# Shaping a minibinder against an Actinomycetota cupin

A tryptophan sits on a helix of this cupin from Actinomycetota, forming a hydrophobic patch with a proline, a methionine and a valine, bordered by largely polar loops. The binder is a helical miniprotein of 75 residues. All structures and outcomes here are model predictions, not measurements.

Target: MKPELKSLDEPDQTPDLPRSIVQVVTLDGHSIMRLELEEGWRWSNDWRPVVKTASCRVPHDGLILSGTLHFEMDDGSSIDCTPGTVYSIPAGHDAWVVGAEPVRAIHWSHPSSK

Starting binder: SLNLSDSELWEVNKQMQYNVVAFEKHAKDNPELQELHDRWIEAADEDPEKAVEFLRENPDFIEEFLKALREYYKQ

Here is the predicted structure of the unmutated complex.
């Protein structure tokens, strides 16, 4: 097994998703994503038309670097994630930027049920 | 042949959620691939585990999706 080194400044992927900058590196089958979300961004308004699912079906863990990101889970529960917070979000959610500051965050793969 | 582990199938499912544009460009003139994608979307809307099960049952679709990613992100 070899060590692997990648930089989010030279990402493997830059998904074309509205009102955002998304930079992804993949290390040994796991993805790490740096994202910047514009003021007023909301998953159901901005990403749903491209992703095509009713809610975000990707579980993930994340860290907020700046701004505040609100998550609303399909079961109606919700959290506000503020700078320096680390969170774990299950599949089945909506999300939006709260306030005037863009959100900058790091997301990585949430472990599957395997 | 594609003999993906469960964790690899979950990563493919995640990549599909975030790379719909790349796949739609690849499948533009291929109604059969468009149909399979629509069925994957329907499964994902129901339950993310259903989406992964769809991928497990359709390895040729996974191969086309990976080809679409390689074409879109040529490096």
């Amino acid at each position: 097994m070899k060590p692997e080194l990648k930089s989010l400044d030279e990402p493997d992927q830059t998904p074309d998703l509205p009102r955002s900058i998304v930079q992804v590196v993949t290390l040994d089958g796991h993805s790490i994503m740096r994202l910047e979300l514009e003021e007023g961004w909301r998953w159901s308004n901005d990403w749903r038309p491209v992703v095509k699912t009713a809610s975000c079906r990707v579980p993930h863990d994340g860290l907020i670097l700046s701004g505040t990101l609100h998550f609303e889970m399909d079961d109606g529960s919700s959290i506000d994630c503020t700078p320096g917070t680390v969170y774990s979000i299950p599949a089945g959610h909506d999300a939006w930027v709260v306030g005037a500051e863009p959100v900058r965050a790091i997301h990585w793969s949430h472990p599957s049920s395997k | 042949s594609l003999n993906l582990s469960d964790s690899e199938l979950w990563e493919v499912n995640k990549q599909m959620q975030y790379n719909v544009v790349a796949f739609e460009k690849h499948a533009k003139d291929n109604p059969e691939l468009q149909e399979l994608h629509d069925r994957w979307i329907e499964a994902a809307d129901e339950d993310p585990e259903k989406a992964v099960e769809f991928l497990r049952e359709n390895p040729d679709f996974i191969e086309e999706f990976l080809k679409a990613l390689r074409e879109y992100y040529k490096q």

## Helix 1, helix 4 and the target's N-terminal loop

The first design is W10T/Y73L. Binder Trp10, on helix 1, rests against target Ser112, while Tyr73, on helix 4, lies against target Gln13 and Thr14. Predicted binding is greatly reduced, and no reliable complex emerges. Losing either aromatic ring could be responsible.

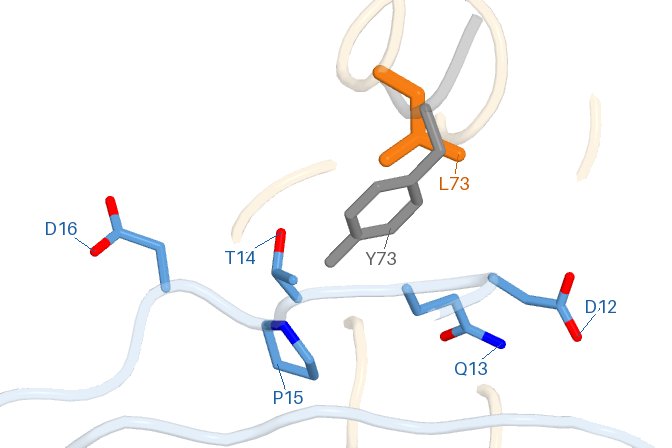
Y73L overlaid on the earlier pose beside target Gln13 and Thr14, with the old side chain gray, the new one orange and target residues blue. These views use one predicted model apiece and draw its polar contacts as dashes; the text follows the consensus of the predictions, so the two can differ.

V21E changes a helix 1 valine that grazes target Asp16 and Val50. This design ranks worse than the start. The glutamate lands near Asp16, so repulsion between the carboxylates is the likely cause.

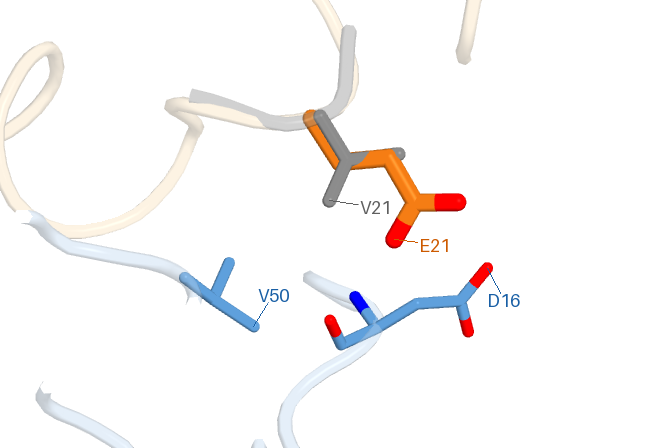
V21E with target Asp16 and Val50.

Y73T replaces only the tyrosine lying against target Gln13 and Thr14. The modelled interaction gets much weaker, leaving the binder's placement uncertain. A short, branched threonine probably cannot cover the loop as the ring does.

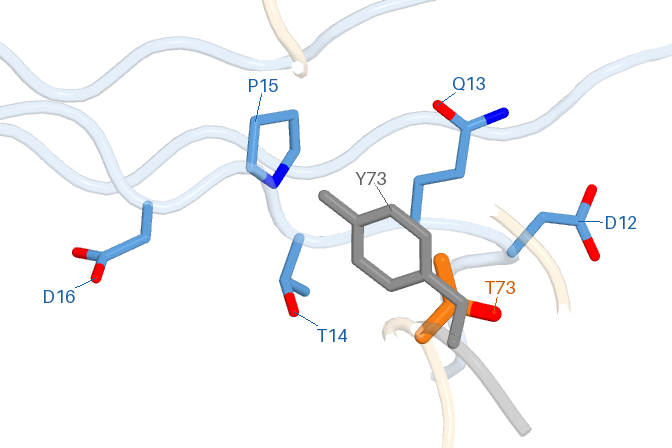
Y73T beside target Asp12 through Asp16.

S7V/Y18T alters binder Ser7, which has no steady partner, and Tyr18, which nestles among target Pro15, Met33, Trp47 and Val58. The pair is expected to reduce affinity sharply. No dependable pose remains, plausibly because the hydrophobic patch loses its ring, though the two edits are not separated.

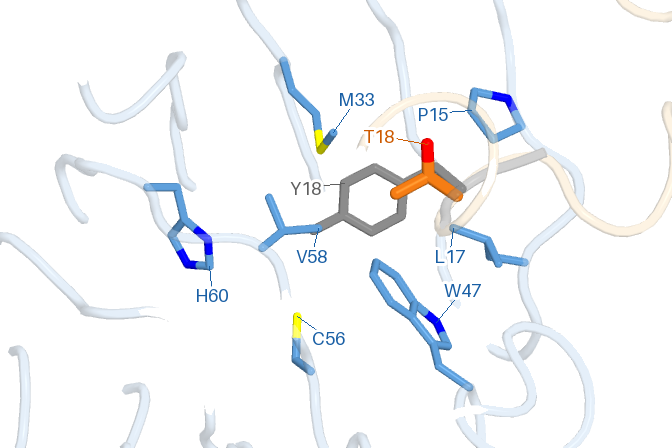
Y18T overlaid on the earlier pose, among target Pro15, Met33, Trp47 and Val58.

Y18N changes the tyrosine on that patch alone. It ranks far worse, without a convincing complex. Small, polar asparagine seems a poor partner for these nonpolar side chains.

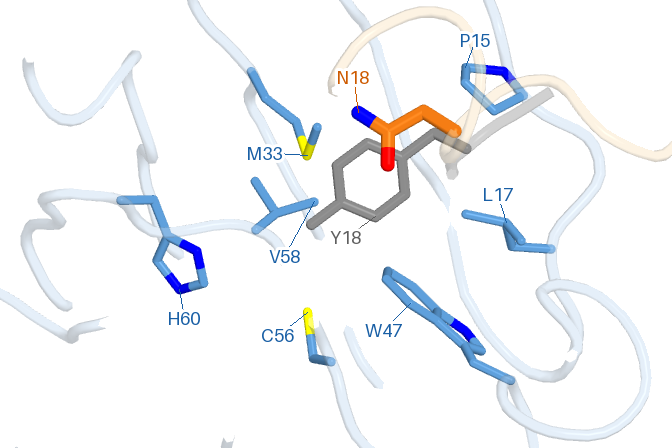
Y18N overlaid on the earlier pose, near target Met33, Trp47 and Val58.

In E11R/E49Q, binder Glu11 starts out hydrogen-bonded to target Ser31 and Ser109, while Glu49, on helix 3, has no regular contact. Predicted binding falls steeply, and the binder finds no clear position. Arginine's bulk or reversed charge may not suit the serine site, but E49Q could also contribute.

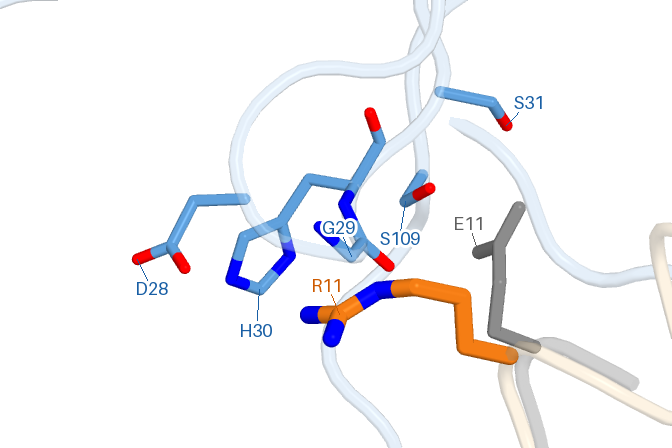
E11R overlaid on the earlier pose, near target Ser31 and Ser109.

## Helix 2 and the loop around target Thr53

S7A/W40Y edits two binder residues, on helices 1 and 2, that make no consistent target contact. The design ranks much worse and cannot be placed reliably. The contacts do not explain this.

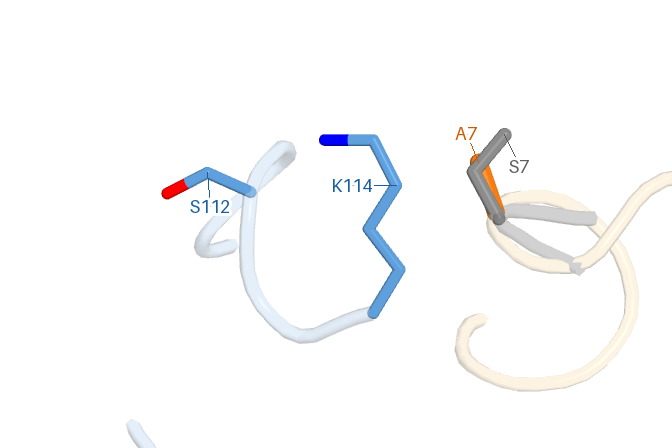
S7A with target Ser112 and Lys114.

D45Y replaces a helix 2 aspartate that touches target Thr53 and hydrogen-bonds to the backbone of Ala54. Expected affinity is greatly reduced, with no trustworthy pose. A bulky ring may not fit where a short polar group meets the target's backbone.

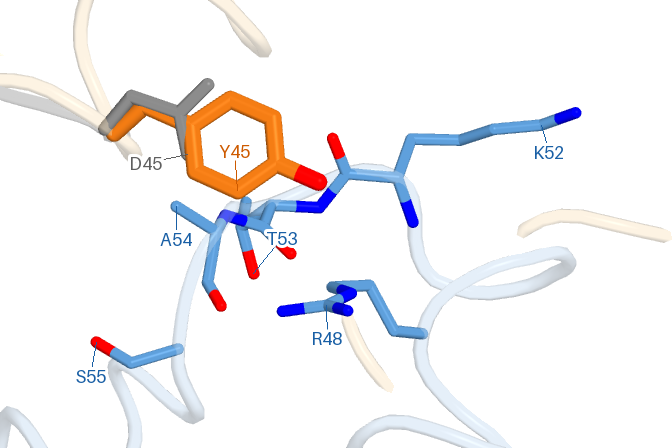
D45Y overlaid on the earlier pose, beside target Thr53 and Ala54.

N19G/I41L involves binder Asn19, hydrogen-bonded to target Gln13, and Ile41, which leans on target Lys52. The modelled interaction becomes far weaker and loses its defined geometry. Glycine removes the amide and tends to destabilize helices, while leucine reshapes the packing surface, so either could matter.

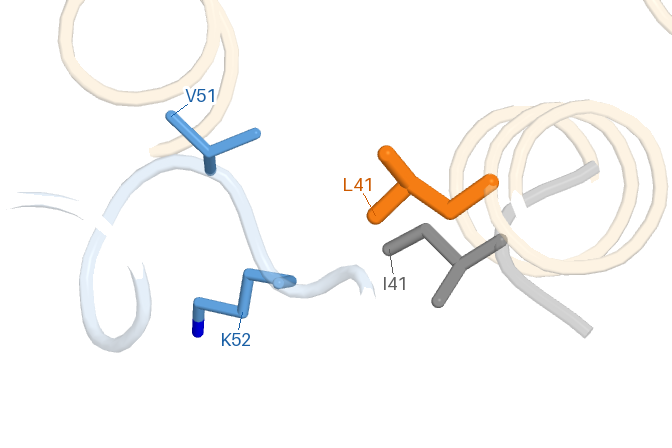
I41L with target Val51 and Lys52.

## Helix 4 along target Asp12 to Asp16

The start is still the best design so far when Y73N replaces the ring against target Gln13 and Thr14. Predicted binding is much reduced. The asparagine touches Gln13 and hydrogen-bonds to the backbone of target Asp12, but the Thr14 contact goes, as does binder Lys14's bond to target Ser109. Together with the leucine and threonine variants, this suggests that the position needs a broad ring.

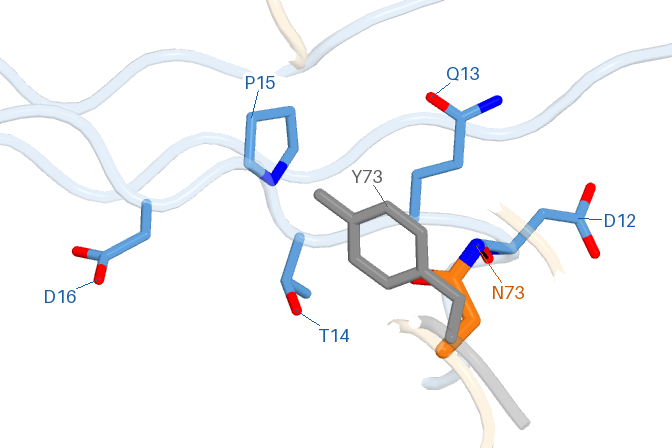
Y73N beside target Asp12, Gln13 and Thr14.

Y72R changes the neighbouring binder tyrosine, which only brushes target Asp16. It is expected to enhance affinity greatly and is carried forward. Arg72 forms a salt bridge with Asp16 and hydrogen-bonds to both the side chain and backbone of target Thr14. Binder Tyr73 gains a bond to that backbone too. A long, positive hydrogen-bond donor appears to complement this acidic loop, consistent with the penalty for V21E.

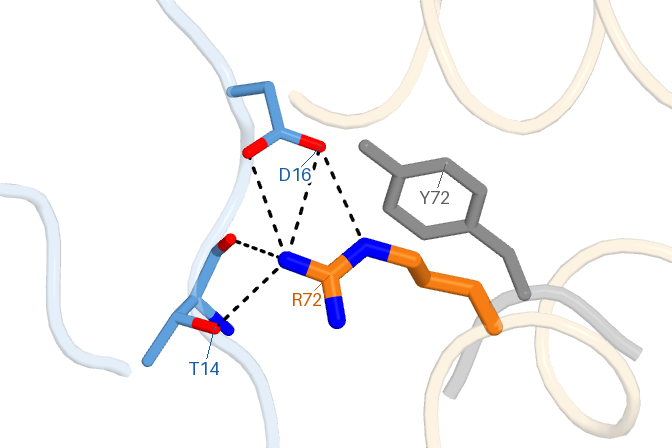
Y72R with target Thr14 and Asp16.

## Helix 2 beside target Arg57

With Arg72 in place, D45S shortens an aspartate that now touches target Thr53 and Ala54, bonds to Ala54's backbone, and makes a salt bridge and a backbone hydrogen bond with target Arg57. It ranks far below the best design so far. Serine keeps only the Ala54 bond. Since tyrosine also fares badly here, aspartate's combination of size and charge probably matters.

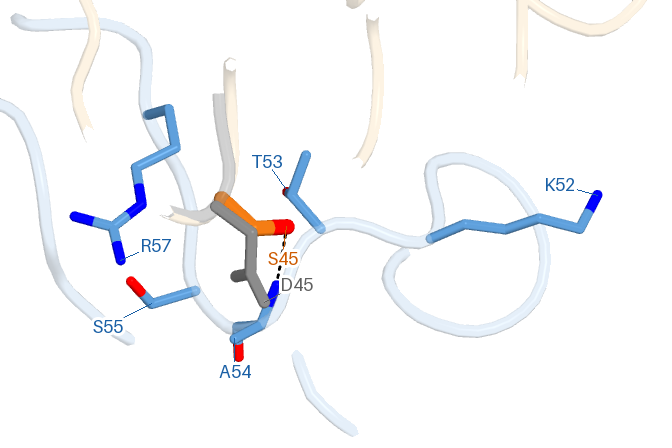
D45S with target Thr53, Ala54 and Arg57.

A44V/I62V changes binder Ala44, which has a backbone hydrogen bond with target Arg57, and Ile62, a helix 4 residue without a steady target contact. Predicted binding is improved, and both edits stay. Val44 packs against target Thr53 and Arg57, while Val62 gains no partner. The added packing is the likelier explanation, although neither edit is tested alone.

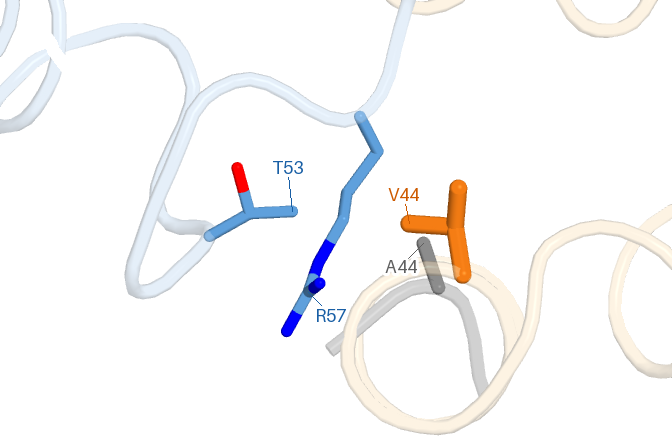
A44V with target Thr53 and Arg57.

## Polar contacts around target Ser31, Ser113 and Gln13

E11N replaces the binder glutamate that now touches target His30 and hydrogen-bonds to Ser31. The modelled interaction gets stronger, and the edit is kept. Asn11 has no steady contact itself. Binder Lys14, however, trades its bond to target Ser109 for bonds to Ser113, and binder Trp10 meets target Lys114. The benefit may be indirect, with a shorter, neutral residue letting the target's C-terminal tail settle against helix 1.

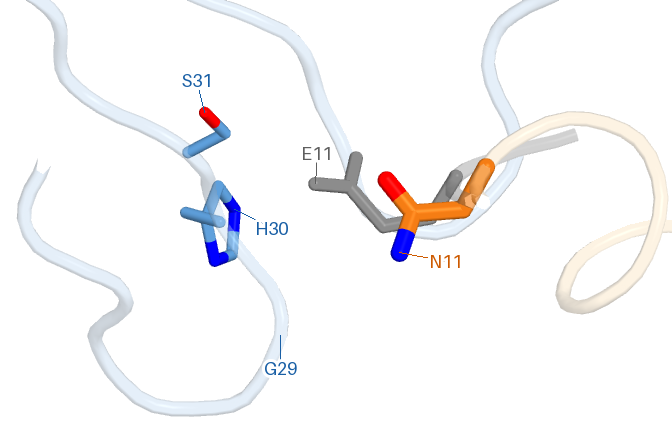
E11N with target Gly29, His30 and Ser31.

K14Q/N19W edits binder Lys14, which touches target Val58 and bonds to Ser113 and Lys114, and binder Asn19, which bonds to target Gln13 and touches Pro15. Predicted binding drops substantially. Gln14 lies against target Val58 and Pro59 but lets go of the tail. Trp19 keeps the Gln13 bond and reaches target Thr14, whose backbone loses its bond to binder Arg72. Either loss could outweigh the new packing.

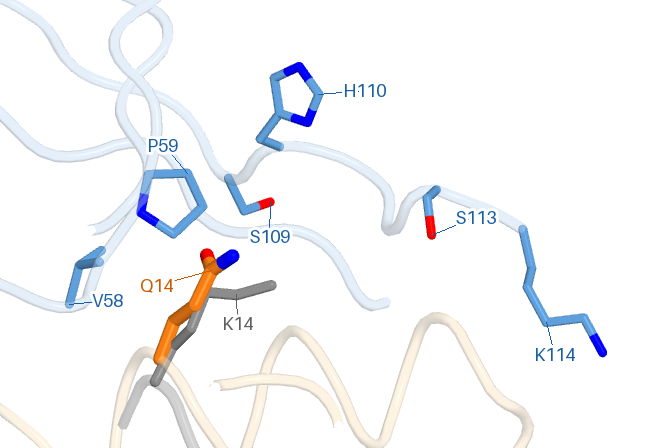
K14Q with target Val58, Pro59, Ser113 and Lys114.

L69Y enlarges a helix 4 leucine that just reaches target Gln13. The design ranks worse. Tyrosine packs against Gln13 and hydrogen-bonds to it, but binder Lys14 loses its bond to target Lys114's backbone, and binder Asn19 leaves target Pro15. The new contact may come at the expense of more useful ones.

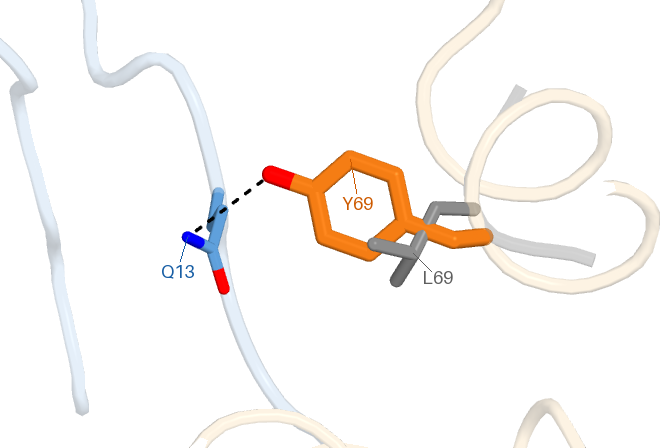
L69Y with target Gln13.

## The patch at target Trp47 and its rim

Y18N returns, now on the best design so far, where the tyrosine still contacts target Pro15, Met33, Trp47 and Val58. It is again expected to reduce affinity greatly. Asparagine merely skims target Pro15, Leu17 and Met33, and binder Lys14 loses contacts too. Gains elsewhere apparently cannot replace the ring.

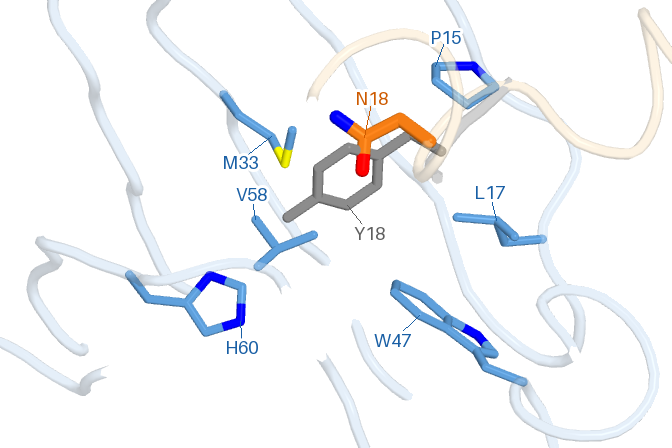
Y18N among target Pro15, Leu17, Met33 and Trp47.

V44Q swaps the binder valine resting against target Thr53 and Arg57. Predicted binding is essentially unchanged, so valine stays. Glutamine packs against the same pair, suggesting that this spot tolerates different side chains that reach them.

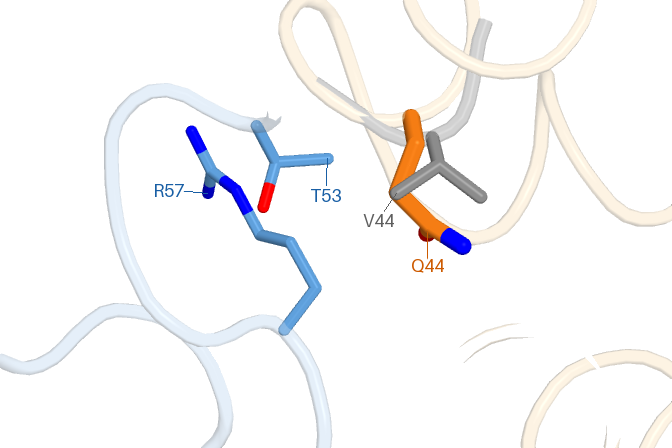
V44Q with target Thr53 and Arg57.

## The whole interface

The best design overall carries E11N/A44V/I62V/Y72R. It ranks far better than the start, with a confidently predicted interface.

Final binder: SLNLSDSELWNVNKQMQYNVVAFEKHAKDNPELQELHDRWIEAVDEDPEKAVEFLRENPDFVEEFLKALRERYKQ

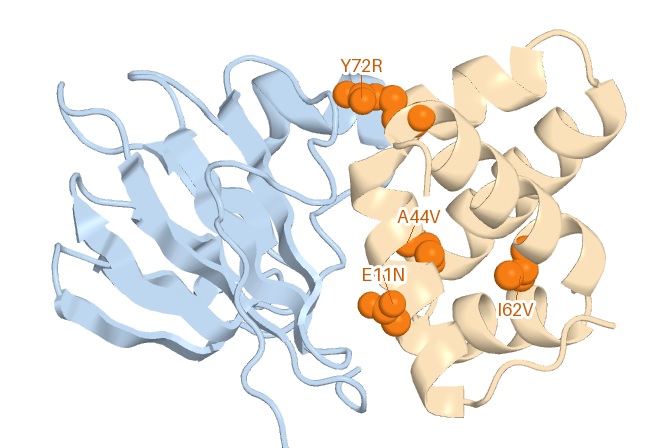
The final complex, with the target pale blue, the binder pale orange and side chains that differ from the start as orange spheres.

The predictions favor aromatic rings at binder position 18, on the target's Trp47 patch, and position 73, against target Gln13 and Thr14. They also favor arginine at 72 for target Thr14 and Asp16, and aspartate at 45 beside target Ala54 and Arg57. Position 11 does better with neutral asparagine than with glutamate, and 44 accepts valine or glutamine. Lysine at 14 appears useful for holding the target's tail, though it is never edited alone.

The changes to avoid, by these predictions, are shrinking either ring, placing a negative charge near target Asp16, replacing binder Asp45 with a bulky or smaller neutral residue, and adding bulk near target Gln13 that disturbs existing hydrogen bonds.